# Tracing substitutions in a minibinder against a heat shock factor-binding 1 family protein

The target was a heat shock factor-binding 1 family protein from Mammaliicoccus sciuri.

Target sequence: MITVYLFDGTPVDVWSEQEMPENSTLIPPTDGLYQPRKFDPETGTWSGATKEEWESSLPVNVEYPTDDTKDKEIDDMKKRIDELERLIQQLLQGTD

Starting minibinder sequence: SPYLYEFARYVADRLARALGPDWEGLVDPNPIREPDGVIYQGVLRDRREPSRFQYVNVTFRRR

In silico complex, binder last:
């Protein structure tokens, strides 16, 4: 599965390049470009908002702290996923 | 981080579901990196009428 980008910057997951939408590119947006972003297929380049423009216009921003406590919560989530994978493998191998 | 990206996707999906069954949340896996955090940029879009959309960001910031 790969991520491709519509010309308006929308990320879309597809199974292969053969499944890419017509108005899409494999070229990811340039680092540091804020929404809204736009790809010009004639020049092969991205454009977008500056940080300042984005901060003044963004209607929805969901913010989470990443301190030592949150890092521990993320680690706990990783361990839970590993445990689920092991349990699923045991179920597939050892179903009585 | 793949785990932060996966959480950002979960948040976007929950917000899209709150808008309605035809809405989807889509998140760019390449975040904007700042000295004190990362910003995953996304969009909530109506599949039936794609001109109806809302930009959403999920920001993980060190305090």
């Amino acid at each position: 599965m790969i991520t491709v980008y519509l010309f308006d910057g929308t990320p879309v997951d597809v199974w292969s390049e053969q499944e890419m939408p017509e108005n899409s590119t494999l070229i990811p947006p340039t680092d540091g470009l804020y929404q809204p972003r736009k790809f010009d297929p004639e020049t092969g380049t991205w454009s977008g908002a500056t940080k300042e423009e984005w901060e003044s216009s963004l209607p929805v921003n969901v913010e989470y702290p990443t301190d030592d406590t949150k890092d521990k919560e993320i680690d706990d989530m990783k361990k839970r996923i590993d445990e689920l994978e092991r349990l699923i493998q045991q179920l597939l191998q050892g179903t009585d | 981080s793949p785990y932060l990206y996966e959480f950002a996707r979960y948040v976007a999906d929950r917000l899209a579901r709150a808008l309605g069954p035809d809405w989807e949340g889509l998140v760019d896996p390449n975040p904007i990196r700042e000295p004190d955090g990362v910003i995953y940029q996304g969009v909530l879009r109506d599949r039936r009428e794609p001109s109806r959309f809302q930009y959403v960001n999920v920001t993980f910031r060190r305090r």

All structures and binding effects described here were predicted by computation, and none was measured.

## Round 1: Y10F

Y10F gave a binder predicted to be tighter than the starting design. Binder Tyr10, in the helix, had no steady contact with the target, whereas Phe10 packed against target Ile81. Removing the hydroxyl plausibly made the ring a better partner for that aliphatic side chain. Binder Asn57 also gained a hydrogen bond to target Gln35, so the benefit may not have been purely local. This variant became the working design.

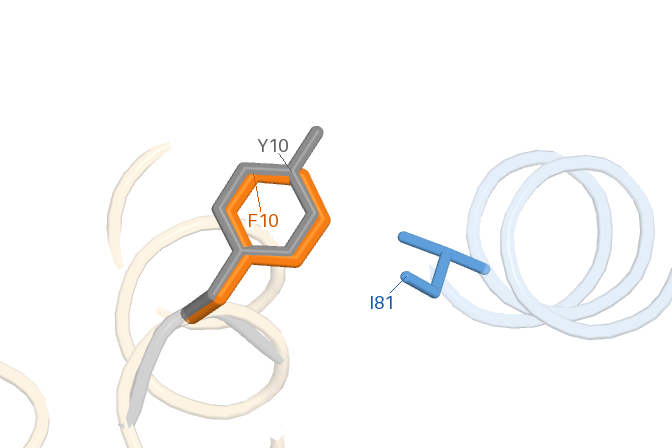
Y10F beside target Ile81, with the old binder laid onto the new pose; in close-ups the old side chain is gray, the new one orange and target residues blue. Dashes in these pictures mark polar contacts in a single prediction; a bond that most other predictions lack is treated as absent in the text.

## Round 2: D28R

D28R appeared severely detrimental to predicted binding. Binder Asp28, in a loop, had formed a salt bridge with target Arg37 while hydrogen bonding to and resting against target Tyr5. With arginine there, the binder could not be placed reliably on the target. The likely cause was the charge reversal, which would put one positive side chain beside another. Asp28 was kept.

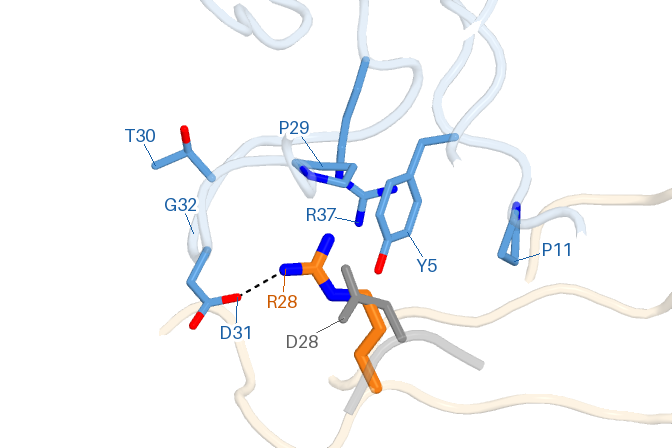
D28R with nearby target residues, including Tyr5, Pro11, Asp31 and Arg37.

## Round 3: V27M+R62I

Relative to the working design, V27M+R62I was predicted to be neutral. Binder position 27, in the first strand, only grazed target Pro11 as either valine or methionine. In the fourth strand, binder Arg62 had brushed target Thr66 and Asp67, and isoleucine brushed Thr66 alone. Such marginal contacts probably left little to lose. New interactions elsewhere, including a salt bridge from binder Arg9 to target Asp13, brought no net gain, and the pair was set aside.

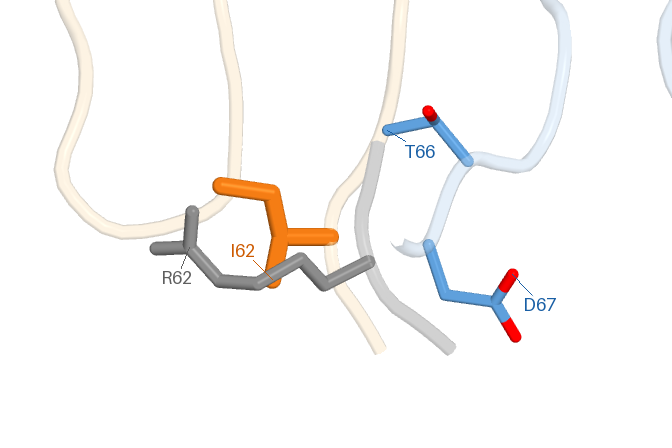
R62I beside target Thr66 and Asp67.

## Round 4: I39L+R61H

With I39L+R61H in place, the binder roughly matched the working design in predicted binding. In the third strand, binder Ile39 had rested on target Tyr34, while leucine lay against target Trp54, trading one aromatic partner for another.

In the fourth strand, binder His61 lost arginine's salt bridge to target Glu63 but kept the packing there and the backbone hydrogen bonds to target Tyr64 and Thr66. It also removed a positive charge from near target Lys51, which may have offset the loss. Neither substitution was retained.

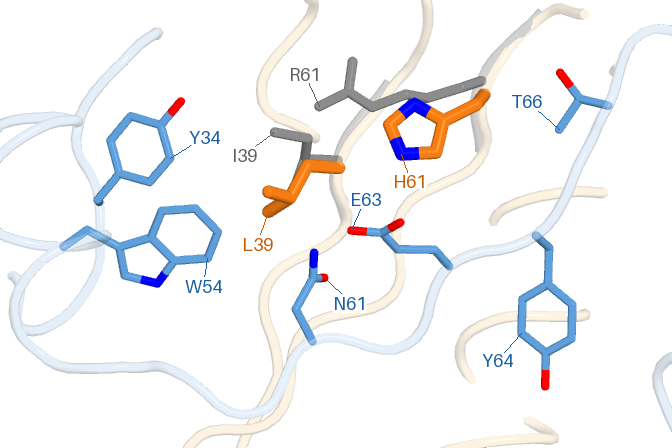
I39L and R61H among target Tyr34, Trp54, Asn61, Glu63, Tyr64 and Thr66.

## Round 5: N57F+V58S

N57F+V58S gave a binder predicted to be far looser than the working design. Both positions lay where the binder's fourth strand paired with the target backbone. Binder Asn57 had made backbone hydrogen bonds with target Val60 and Val62, hydrogen bonded to Gln35 and packed against Trp54, while binder Val58 leaned on target Tyr64.

No dependable complex emerged, and the pair was dropped. Phenylalanine lacks asparagine's polar amide, and serine is less hydrophobic and less suited to a strand than valine, so either could have contributed.

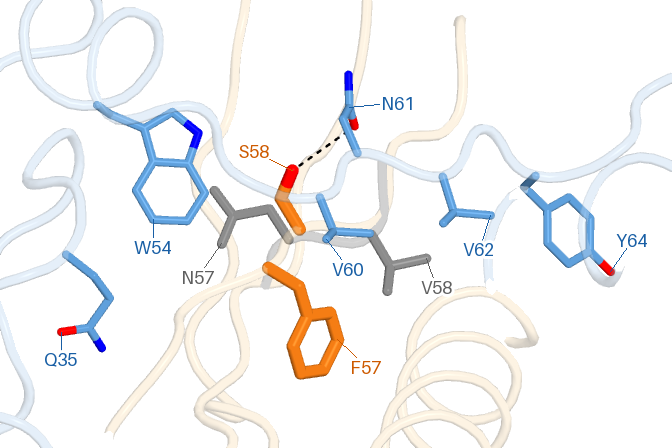
N57F and V58S with target Gln35, Trp54, Val60, Asn61, Val62 and Tyr64.

## Round 6: D28L

D28L appeared strongly detrimental to modelled binding. Binder Leu28 found packing against target Gly9, Gln35 and Arg37, but could not reproduce aspartate's salt bridge to Arg37 or its hydrogen bond to Tyr5. Other contacts shifted too: binder Leu26 left target Pro11, and binder Glu34 lost its hydrogen bond to target Tyr34, although the loop made some new bonds. Together with D28R, this suggested that the site needed the carboxylate itself, since avoiding a positive charge was not enough. Asp28 stayed.

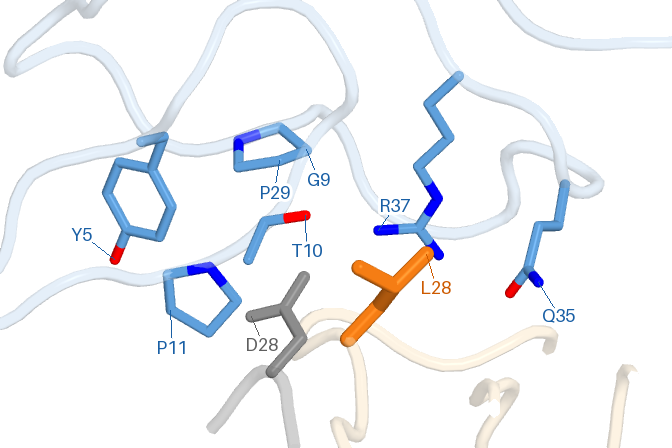
D28L with surrounding target residues, including Tyr5, Gly9, Gln35 and Arg37.

## Round 7: L15Q+G42A

L15Q+G42A was predicted to be beneficial relative to the working design. In the helix, binder Leu15 had packed against target Leu84 and Glu85, whereas glutamine only skimmed target Val62. In the third strand, binder Ala42 preserved glycine's backbone hydrogen bond to target Gln35. Elsewhere, binder Phe7 gained packing with target Lys78 and binder Asp28 with target Pro11, while binder Gln54 left target Val60.

Alanine may have steadied the strand, being less flexible than glycine, but the effects of the two substitutions were not separated. Both were carried forward.

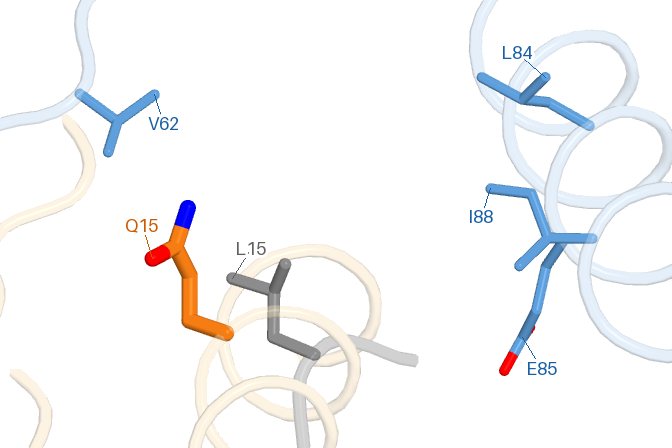
L15Q with target Val62, Leu84, Glu85 and Ile88.

## Round 8: R14S

With R14S in place, the binder was computed to perform about as well as the working design. Binder Arg14, in the helix, had formed salt bridges with target Asp82 and Glu85, and serine made no lasting contact. Binder Val11 gained packing with target Val62, while binder Phe7 lost target Lys78. Salt bridges exposed to water often contribute little, which may explain why these were dispensable. Arg14 was nevertheless kept.

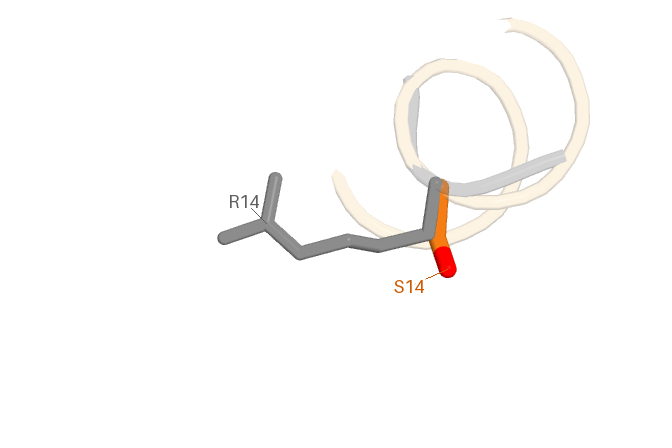
R14S, with the old binder laid onto the new pose and no target residue close enough to be drawn.

## Round 9: N30P

N30P produced a binder expected to be much looser than the working design. Binder Asn30, in the same loop as Asp28, had hydrogen bonded to target Tyr5, and the proline variant had no trustworthy bound arrangement. Proline cannot donate a hydrogen bond and restricts the backbone. Placed between binder Pro29 and Pro31, it may also have distorted the loop that presented Asp28. It was discarded.

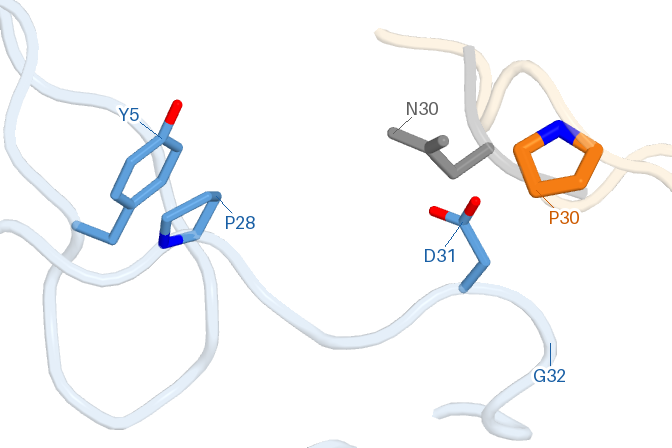
N30P near target Tyr5, Pro28, Asp31 and Gly32.

## Round 10: Q41S

Q41S appeared inconsequential for predicted binding. Binder Gln41, in the third strand, had hydrogen bonded to the backbone of target Leu33 and Gln35. The shorter serine still packed against Gln35 and bonded to target Arg37 instead. One polar interaction seemingly stood in for the others, amid a few contact changes elsewhere. The working design kept Gln41.

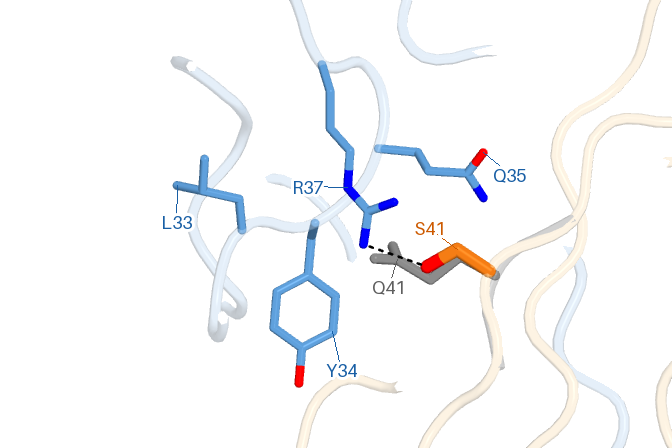
Q41S with target Leu33, Tyr34, Gln35 and Arg37.

## Round 11: D28Q+T59K

D28Q+T59K was predicted to be highly detrimental relative to the working design. The binder could not be positioned with confidence, and both substitutions were rejected. Glutamine at binder position 28 remained polar but lacked the charge that had paired with target Arg37. In the fourth strand, lysine replaced binder Thr59, which had hydrogen bonded to target Asn61 and packed against Glu63. Earlier rounds made the loss of Asp28 a sufficient explanation, so the effect of Lys59 remained unknown.

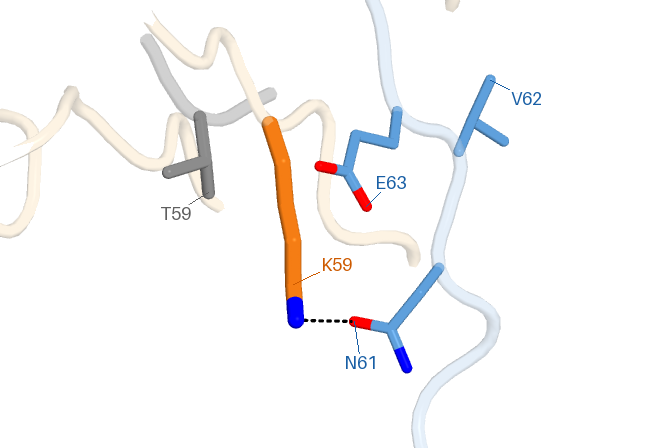
T59K beside target Asn61, Val62 and Glu63.

## Round 12: T59H+F60I

With T59H+F60I in place, the binder underperformed the working design in predicted binding. Binder His59 preserved the backbone pairing with target Val62 and Tyr64 but lost threonine's hydrogen bond to Asn61. Next to it, binder Ile60 still touched target Thr66 but gave up phenylalanine's packing against Tyr64. The binder helix also lost contacts with target Lys78, Ile81 and Glu85. Backbone pairing alone apparently could not make up for these losses, and neither substitution was kept.

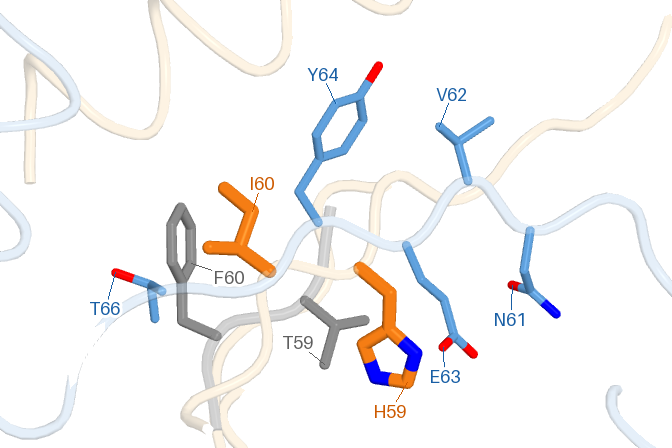
T59H and F60I along target Asn61, Val62, Glu63, Tyr64 and Thr66.

## Round 13: F7I+R33N

F7I+R33N gave a binder predicted to be on par with the working design. Binder Phe7, in the helix, had nestled among target Tyr64, Ile74, Met77, Lys78 and Ile81. Binder Arg33, in the second strand, had made a backbone hydrogen bond to target Asp31. Neither replacement held a steady contact, and the only gain was binder Val11 against target Val62. The contacts did not explain why so much could be lost so cheaply. The pair was not adopted.

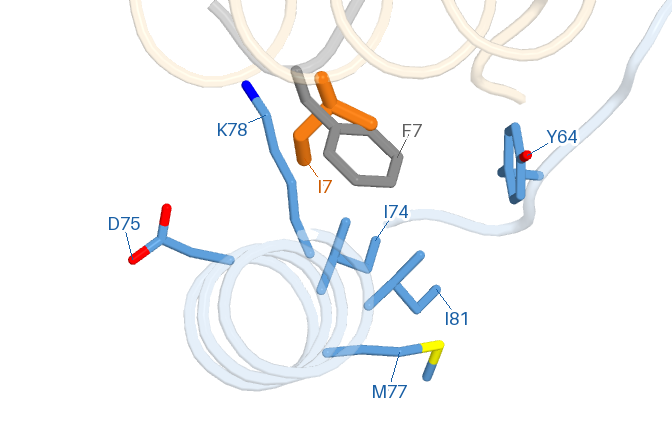
F7I with target residues including Tyr64, Ile74, Met77, Lys78 and Ile81.

## Round 14: R45S+T59H

R45S+T59H appeared very damaging to computed binding. No reliable complex was obtained, and the pair was dropped. Binder Arg45, in the third strand, had supplied a salt bridge to target Asp8 and a hydrogen bond to Thr10, which a short, neutral serine was unlikely to replace. His59 had allowed strand pairing in round 12, although without the bond to target Asn61. Suspicion therefore fell on R45S, but it was never tested alone.

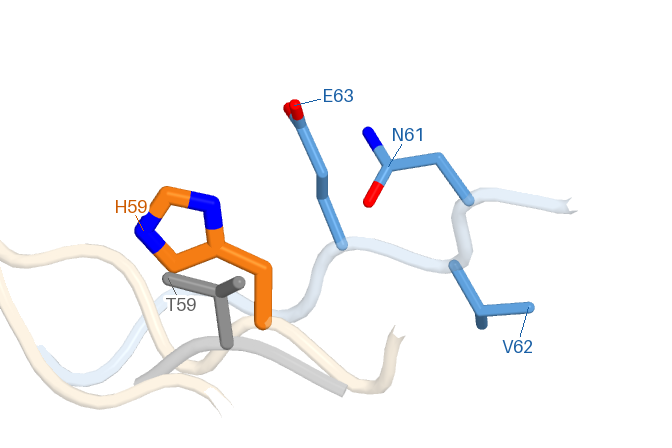
T59H beside target Asn61, Val62 and Glu63.

## Round 15: F7M

Relative to the working design, F7M was predicted to be neutral. Binder Met7 kept packing against target Met77 and Lys78 but lost the ring's contacts with Tyr64, Ile74 and Ile81. Binder Arg63 also left target Pro65. As in round 13, another hydrophobic residue was tolerated, suggesting that the aromatic ring mattered less than its contacts implied. Phe7 remained.

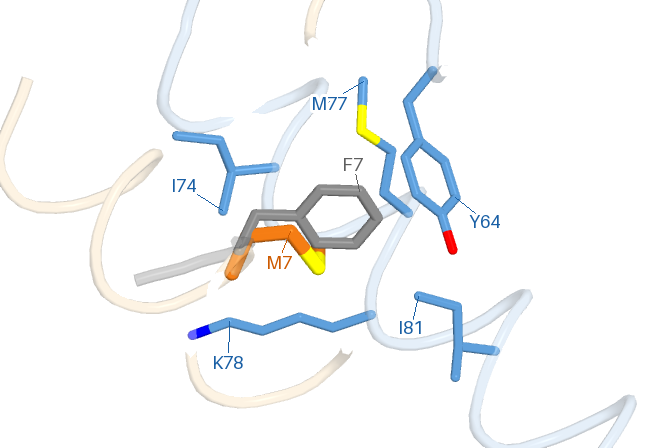
F7M among target Tyr64, Ile74, Met77, Lys78 and Ile81.

## Round 16: S1D+V43E

With S1D+V43E in place, the binder fell far short of the working design in predicted binding. Binder Ser1, at the amino terminus, had no stable target contact, and binder Val43, in the third strand, only lightly touched target Thr10 and Gln35. These sparse contacts did not explain why the variant lacked a credible pose. Glutamate might have disturbed the sheet or put a charge in a sheltered spot, but that was conjecture. Both substitutions were rejected.

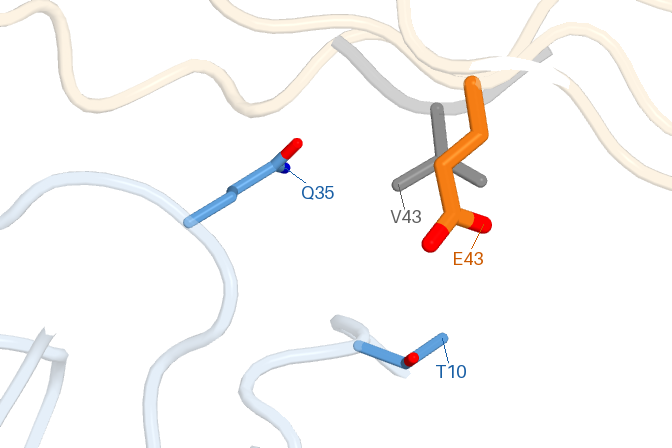
V43E near target Thr10 and Gln35.

## Round 17: Q41I+R61G

Q41I+R61G yielded a binder predicted to be far looser than the working design. Binder Ile41 lay against target Gln35 and Arg37 without glutamine's hydrogen bonds. Binder Gly61 lost the salt bridge and packing with target Glu63 and the backbone bond to Thr66, keeping only that to Tyr64.

The tolerated Ser41 had still offered a hydrogen bond, and the tolerated His61 had maintained the strand pairing. Here both features were compromised, with flexible glycine perhaps letting the strand end fray. The pair was discarded.

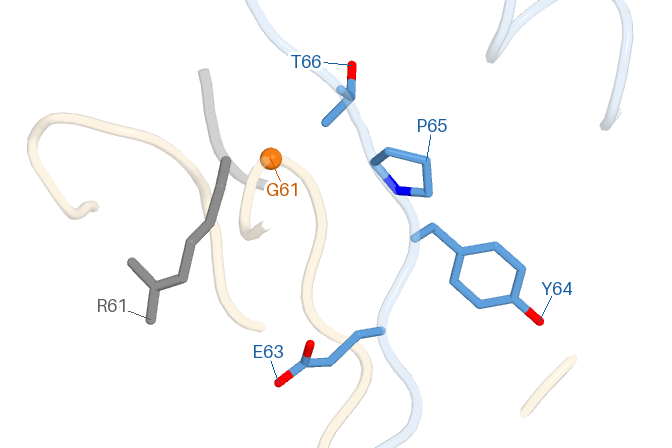
R61G with target Glu63, Tyr64, Pro65 and Thr66.

## Round 18: F10Y+G25A

F10Y+G25A appeared beneficial to predicted binding. Restoring binder Tyr10 removed phenylalanine's packing against target Lys78 and Ile81. Binder position 25, in the first strand, had no steady target contact as either glycine or alanine. Binder Val11 gained packing with target Val62, while binder Phe7 lost target Lys78 and binder Arg14 lost its salt bridge to target Glu85.

These contacts did not account for the improvement. Alanine may have stiffened the binder, or the preference at position 10 may have shifted since round 1, but neither idea was tested separately. Both substitutions were carried forward.

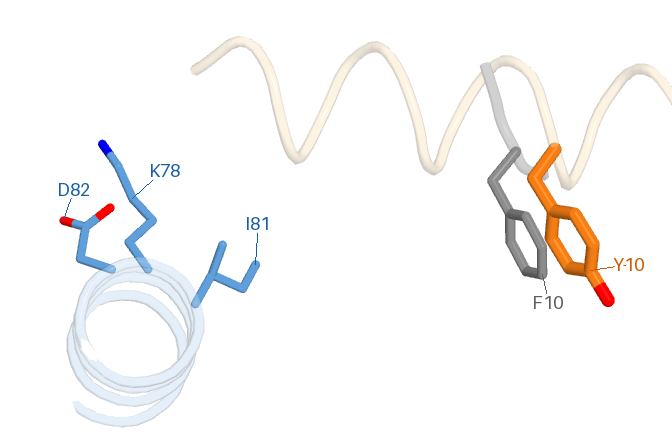
F10Y near target Lys78, Ile81 and Asp82.

## The final design

The round 18 variant was the best overall and was predicted to bind far better than the start, with a confidently modelled interface. Because position 10 had returned to tyrosine, its net change was L15Q+G25A+G42A.

Final sequence: SPYLYEFARYVADRQARALGPDWEALVDPNPIREPDGVIYQAVLRDRREPSRFQYVNVTFRRR

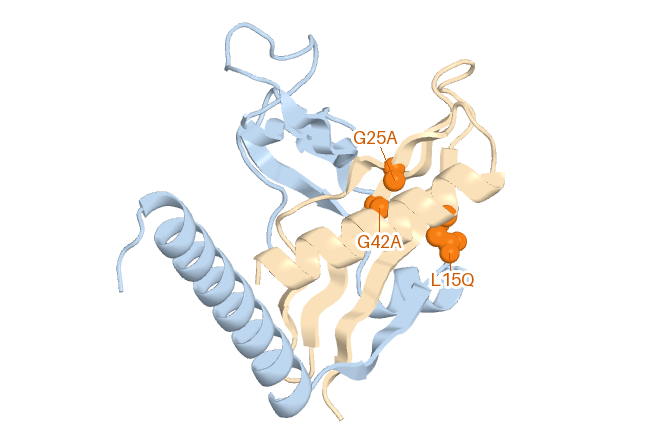
The whole final complex, with the target pale blue, the binder pale orange and the side chains that differ from the start as orange spheres.

## What this target wants from a binder

The predictions favored a binder strand, Asn57 to Arg61, paired with the target backbone from Val60 to Thr66. Its preferred side chains were a polar Asn57 by target Gln35 and Trp54, hydrophobic Val58 and aromatic Phe60 against target Tyr64, and a hydrogen-bonding Thr59 by target Asn61, although this evidence came from paired substitutions. Binder position 61 accepted arginine or histidine.

They also favored complementary charges, most clearly binder Asp28 facing target Arg37 and Tyr5, and less certainly binder Arg45 facing target Asp8. A hydrogen-bonding residue suited binder position 41, and an aliphatic one position 39. The binder helix was more forgiving at positions 7 and 14, and both glycine-to-alanine substitutions in strands accompanied predicted gains.

The predictions argued against replacing binder Asp28 or putting proline at position 30. More tentatively, they disfavored glutamate at 43, serine at 45, glycine at 61, and any change that stripped the pairing strand of its hydrogen bonds or its packing against target Tyr64.